# Side-chain substitutions in a nanobody against a Hyphomicrobiales SH3 domain-containing protein

Target, an SH3 domain-containing protein from Hyphomicrobiales: MKTRMVWLGVLIASPLFSHTAQAACREPQTGTNAAPLFSPPLAMVVTGAGRLPFYTAPDSHCAMKAVFVIPNDQLIAYAQTNSGWASVMYTNPKTGKDISGWVKAARLKTSGTMGPQQ

Starting nanobody, numbered sequentially along the chain: EVQLVESGGGLVQAGGSLRLFCAASGFTFSGAIVAWLRQAPGKRREWVAMISPSGRARYADSVKDRFTISRDNAKNTVSLQMNSLKPEDTAIYFCAAIDLAKGLYNLNYDHWGQGTQVTVSS

Co-folded model of the target and the binder:
């Protein structure tokens, strides 16, 4: 009777949690009512104090390790969710390398647009 | 002296395609943000598309899914593939560049082409 301890049941439960974690950090489709586009894209400056981390998705659990900008850094913003996240690009002015991701929009202030207003 | 030169404009029927090119001399696109803008008769100049140094592209809603911007850093060119053209796409198309060493603070593109005419007949 005790040799029937169903260790097989524990293994079956493992697949479900992987699916949930993947969905939590999936980048949303922009240009929707939930994440409307800026047209044209915005020039923005980082405000406040301290590092502003980048995220792979608009979710606080999706931080990119050691990827951040600092106050007065300049970003191009493409979209913003209704929940206060901005889809942005940072371009290093010295090297020309760019980094894309999501940041908290409350730490950003518009400094211009990347073209004439529509 | 920096020059941006657009080419590939012309007359095309509605539903047709054109490919625009922008070639730079005296300036290297590889560290620049490059954009296409257009101005229709009697209208303000409007942003159409942009491409980052790493090749990330963004589009105005009016051209999304019909136009594709791309860059060829080896040839120092940027192109705009325009498909499913409509009469409302009729405009002078301008190539413009932002020198990232000068920052991103304003709407001032540092370099502009002279423009190329695109005319879409019904």
């Amino acid at each position: 009777m005790k040799t029937r301890m169903v260790w097989l049941g524990v293994l079956i439960a493992s697949p479900l949690f992987s699916h949930t974690a993947q969905a939590a950090c999936r980048e949303p489709q922009t240009g929707t009512n939930a994440a409307p586009l800026f047209s044209p894209p915005l020039a923005m400056v980082v405000t406040g104090a301290g590092r502003l981390p980048f995220y792979t998705a608009p979710d606080s659990h999706c931080a990119m390790k050691a990827v951040f900008v600092i106050p007065n850094d300049q970003l191009i913003a493409y979209a913003q969710t209704n929940s206060g996240w901005a889809s942005v690009m940072y371009t290093n002015p010295k090297t020309g390398k760019d980094i894309s991701g999501w940041v908290k929009a409350a730490r950003l202030k518009t400094s211009g647009t990347m073209g004439p207003q529509q | 002296e920096v020059q941006l030169v657009e080419s590939g404009g012309g007359l095309v029927q509605a539903g047709g395609s054109l490919r625009l090119f922008c070639a730079a001399s005296g300036f290297t696109f590889s560290g620049a943000i490059v954009a296409w803008l257009r101005q229709a008769p009697g209208k303000r100049r409007e942003w159409v598309a942009m491409i980052s140094p790493s090749g990330r592209a963004r589009y105005a809603d009016s051209v999304k899914d019909r136009f594709t911007i791309s860059r060829d850093n080896a040839k120092n060119t940027v192109s705009l593939q325009m498909n499913s053209l409509k009469p409302e796409d009729t405009a002078i198309y301008f190539c413009a560049a932002i020198d990232l060493a000068k920052g991103l603070y304003n709407l001032n593109y540092d370099h502009w082409g002279q423009g190329t005419q695109v005319t879409v007949s019904s």

All structures and changes in binding described here are computed predictions, not measurements.

## Trial 1: R58L

R58L, in CDR2, leaves predicted affinity about the same as in the starting design, which remains the parent. Both arginine and leucine lie against Y78 on a target strand, suggesting that an aliphatic chain can supply this contact without a charge.

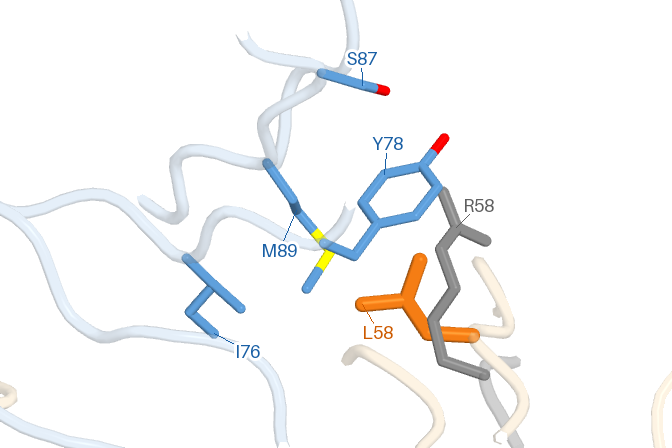
R58L beside target Y78 and M89, with the old side chain gray, the new one orange and target residues blue. Here and below, any dashes link polar atoms that lie close in one sampled model; the text counts only contacts that most of the models share.

## Trial 2: Y105N

The CDR3 mutation Y105N is neither favored nor disfavored by the calculation and is not retained. Tyrosine rests on target Q74, whereas the smaller asparagine only grazes target S111. The ring's contact therefore seems to contribute little in this parent.

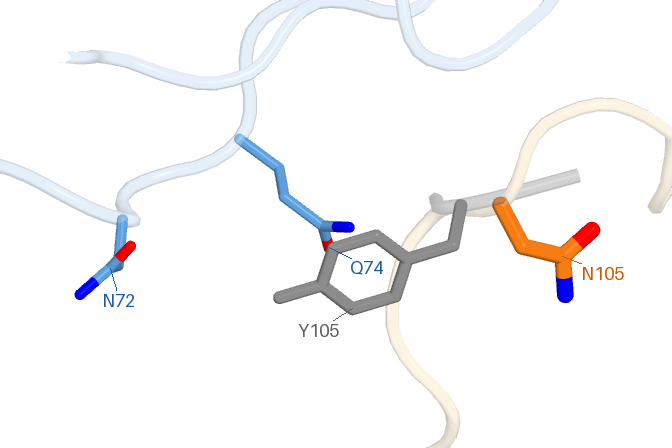
Y105N with target N72 and Q74.

## Trial 3: Y109L

With Y109L in CDR3, the nanobody is predicted to bind about as well as the parent, which is kept. Tyrosine lies against target M114 and G115 and hydrogen-bonds to the M114 backbone; leucine makes no lasting contact. The pose shifts, and new contacts may compensate, including binder A35 with target M114 and binder W47 with target Y78.

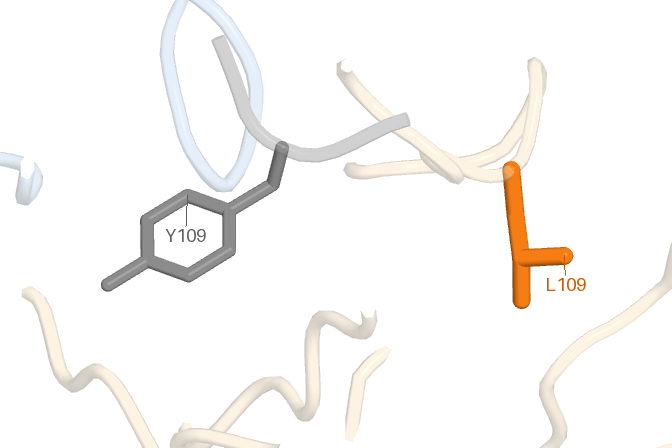
Y109L, with the old binder superimposed on the new pose.

## Trial 4: S54K

S54K, in CDR2, improves the modelled interface, and this variant becomes the parent. Serine's hydrogen bonds to target D98 give way to lysine packing along target K97 and D98. Elsewhere, binder D61 meets target L37, and binder Y105 gains a backbone hydrogen bond to target Q74. The longer chain offers more surface to the target strand, and its positive charge may suit the nearby aspartate.

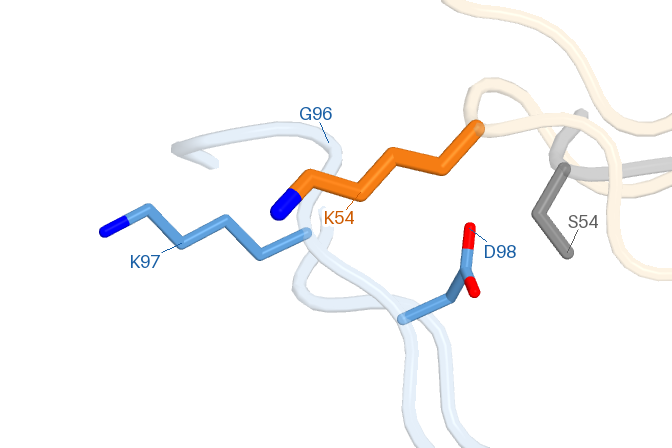
S54K beside target G96, K97 and D98.

## Trial 5: R58V

Predicted affinity is far lower with R58V, so the parent stands. Valine still touches target Y78, but binder R56 loses its packing and salt bridge with target D98. A short, β-branched residue may fail to support the surrounding CDR2 arrangement even while preserving its own contact.

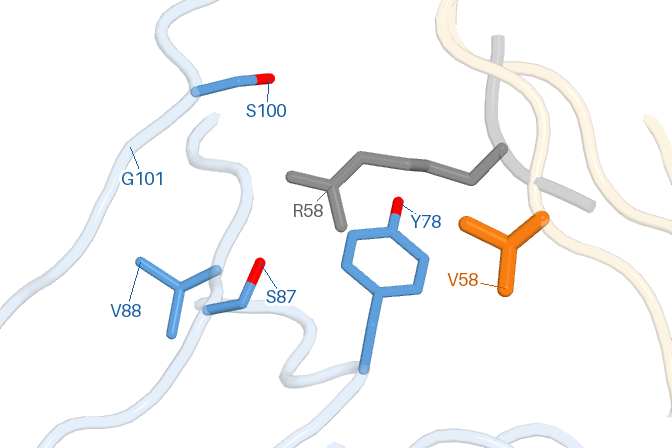
R58V with target Y78, S87 and S100.

## Trial 6: R58W

R58W is strongly disfavored by the calculation and is set aside. Tryptophan keeps arginine's contact with target Y78 and adds target M89, but the pose shifts, separating binder M50, P53 and K54 from target I76, T91 and K97, respectively. The rigid indole appears to fit at the expense of the rest of CDR2.

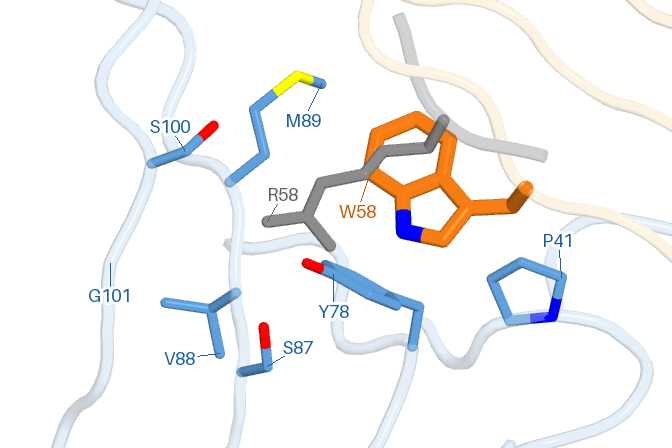
R58W among target P41, Y78, M89 and S100.

## Trial 7: Y109L

On the parent carrying K54, Y109L is predicted to bind far worse and is not adopted. Leucine reaches target T113 but gives up tyrosine's packing and hydrogen bond at target M114. Several contacts that arrived with S54K also disappear, including binder K54 with target K97. Their loss may explain why a mutation tolerated in the starting design is costly here.

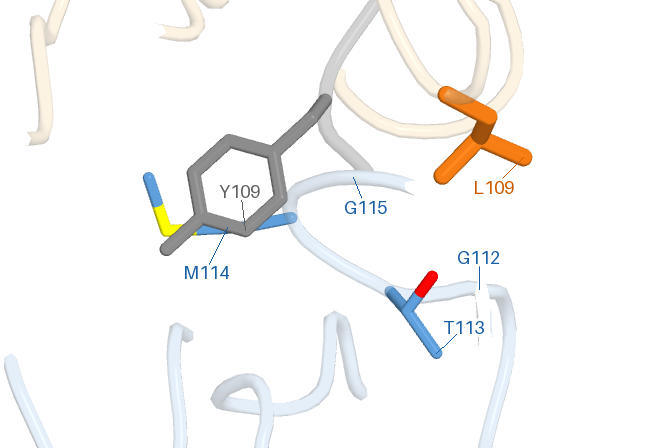
Y109L near target T113, M114 and G115, with the old binder superimposed on the new pose.

## Trial 8: L104M

L104M, in CDR3, gives higher predicted affinity and joins S54K in the parent. Leucine only brushes target Q74, and the more flexible methionine has no persistent partner on the target. The contacts do not explain the gain.

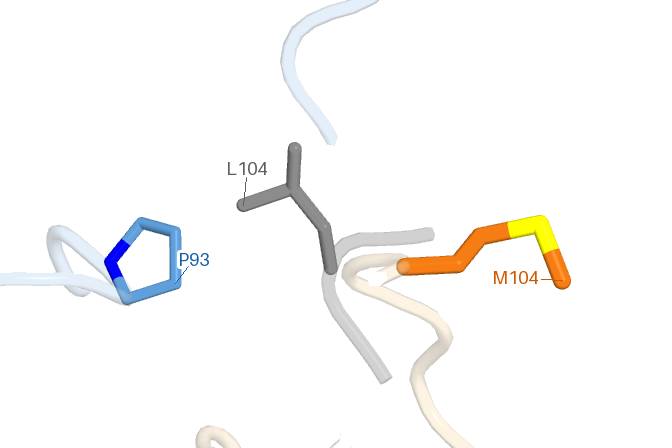
L104M with target P93.

## Trial 9: L100Y

With L100Y in CDR3, the modelled interface deteriorates sharply, and leucine stays. Leucine sits against target T91 and P93, while tyrosine keeps only T91. The pose shifts, and binder P53 and K54 both leave target G96. The larger ring probably cannot fit where this target strand turns into a loop without moving the nanobody.

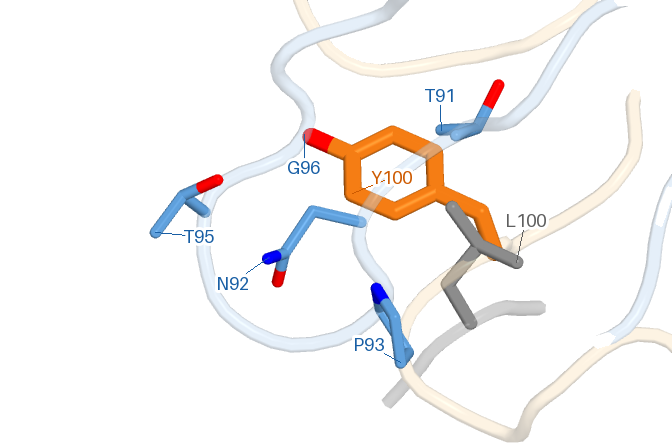
L100Y beside target T91, P93 and G96.

## Trial 10: I33M

The CDR1 mutation I33M lowers predicted affinity greatly and is dropped. Isoleucine skims target I76 and T91, whereas methionine settles against target M89. Meanwhile, binder L107 loses target A43 and Q74, and binder R44 loses its hydrogen bond to the target Q117 backbone. These losses apparently outweigh the closer local packing.

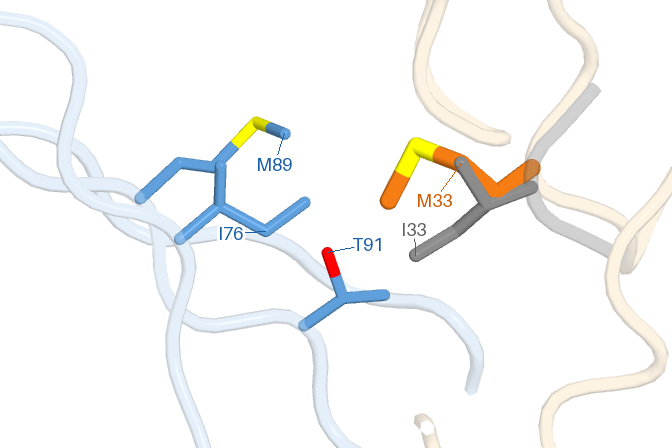
I33M with target I76, M89 and T91.

## Trial 11: Y105T

Y105T makes little difference to predicted binding, and the parent is unchanged. Threonine gives up tyrosine's packing against target Q74 and P93 and its hydrogen bond to the target T91 backbone. The hydrogen bond from its own backbone to target Q74 survives, and binder L107 adds another. Together with Y105N, this suggests that the aromatic side chain is dispensable.

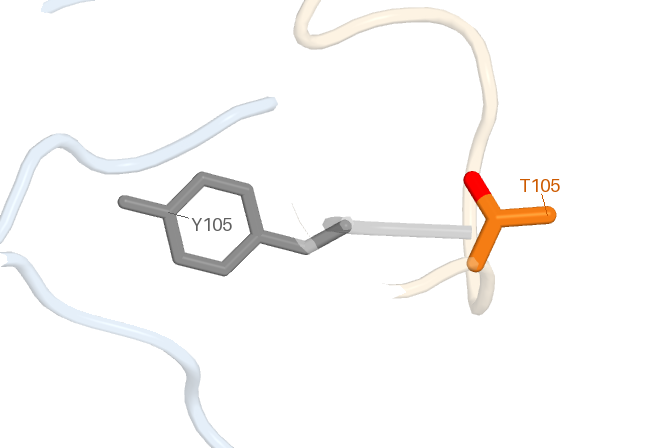
Y105T, with the old binder overlaid on the new pose.

## Trial 12: R58Y

The R58Y variant is predicted to bind much worse, so arginine remains. Contact with target Y78 persists, but binder S52 no longer packs against target D98, and binder P53 parts from target T91 and G96. As with tryptophan, an aromatic ring here seems to unsettle neighboring CDR2 contacts.

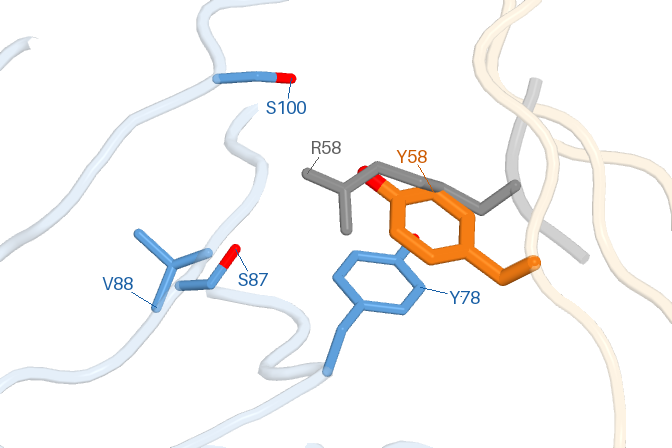
R58Y beside target Y78, S87 and S100.

## Trial 13: Y109E

Y109E causes a large deterioration of the modelled interface and is not carried forward. Glutamate finds no stable partner to replace tyrosine's packing and hydrogen bond at target M114, and the pose shifts. A carboxylate is plausibly a poor match for the nonpolar methionine, although leucine's result on the K54 parent suggests that hydrophobicity alone is insufficient.

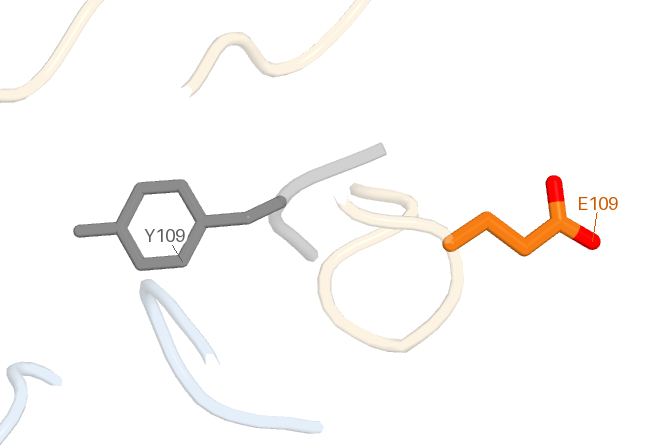
Y109E, with the old binder aligned to the new pose.

## Trial 14: R58W

On the parent carrying both K54 and M104, R58W again gives far lower predicted affinity and is discarded. Tryptophan spans target Y78 and M89, where arginine meets only Y78, and the pose moves. Binder S52 and P53 lose their packing against target D98 and T91, respectively, reinforcing the inference that bulk here displaces CDR2.

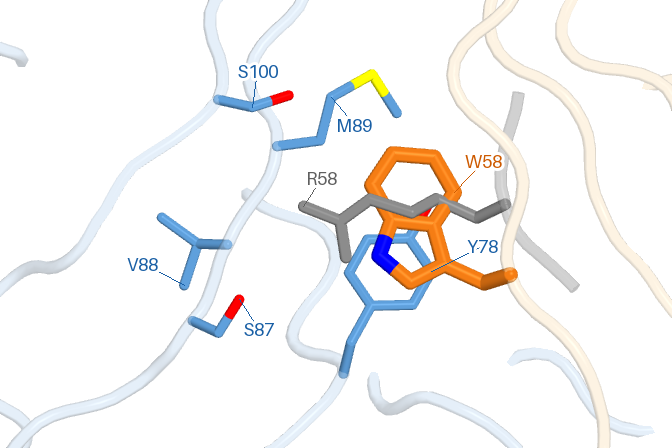
R58W with target Y78, M89 and S100.

## Trial 15: G31L

G31L, in CDR1, is favored by the calculation and enters the parent. Glycine has no side chain and makes no consistent target contact, while leucine reaches T95 in a target loop. The likely benefit is added packing that leaves the existing contacts in place.

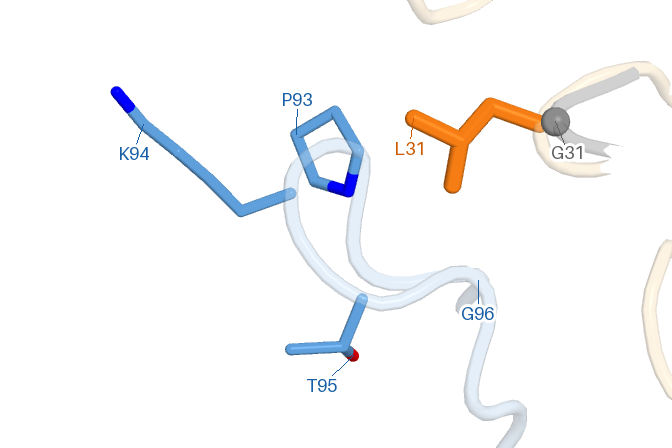
G31L beside target P93, K94, T95 and G96.

## Trial 16: N106R

With N106R in CDR3, predicted affinity is essentially unchanged, and the mutation is not kept. Asparagine lightly touches target Q74, whereas arginine hydrogen-bonds to the target S111 backbone. Lost packing elsewhere, including binder W47 against target M114, may offset the new bond.

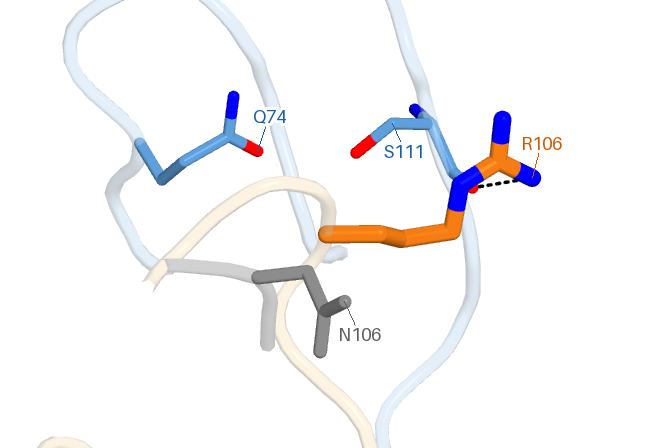
N106R with target Q74 and S111.

## The design carrying G31L, S54K and L104M

The best design of the series combines G31L, S54K and L104M. It is predicted to bind far better than the starting nanobody, and its interface is modelled with confidence.

Final sequence: EVQLVESGGGLVQAGGSLRLFCAASGFTFSLAIVAWLRQAPGKRREWVAMISPKGRARYADSVKDRFTISRDNAKNTVSLQMNSLKPEDTAIYFCAAIDLAKGMYNLNYDHWGQGTQVTVSS

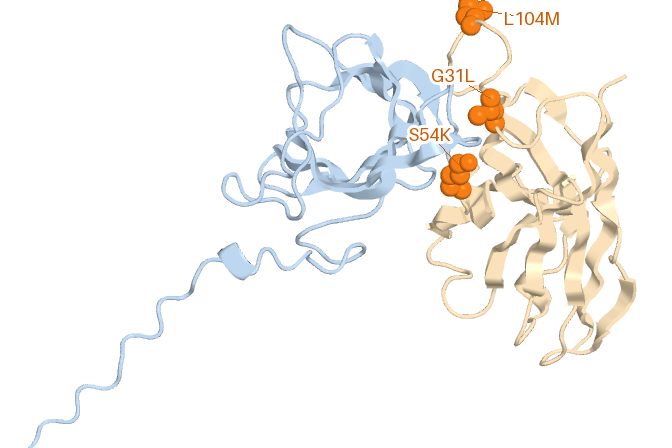
The final complex, with the target pale blue, the binder pale orange and the side chains changed by G31L, S54K and L104M as orange spheres.

## What the predictions favor against this target

The predictions favor an intact CDR2 surface against the target's strands. Binder M50 covers target I76 and Y78, binder S52 and R56 engage target D98 through a hydrogen bond and a salt bridge, and lysine is preferred to serine at binder position 54, beside target G96 and K97. At binder position 58, arginine suits target Y78. Leucine is tolerated there, though tested only in the starting design, while valine, tyrosine and tryptophan are strongly disfavored in later parents.

Along the target's loops, the calculation favors leucine at binder position 31 against target T95, leucine at 100 against target P93, and, once K54 is present, tyrosine at 109 for both packing and hydrogen bonding at target M114. Binder framework residues R44 to W47 also line the target's C-terminal segment, but are untested. Methionine is preferred at binder position 104 for no evident structural reason, and positions 105 and 106 tolerate the polar replacements tried.

The changes to avoid are aromatic bulk at binder positions 58 and 100, valine at 58, methionine at 33, and leucine or glutamate at 109 alongside K54. Several of these keep or add a local contact while others disappear, so a substitution is best judged by its effect on the whole modelled interface.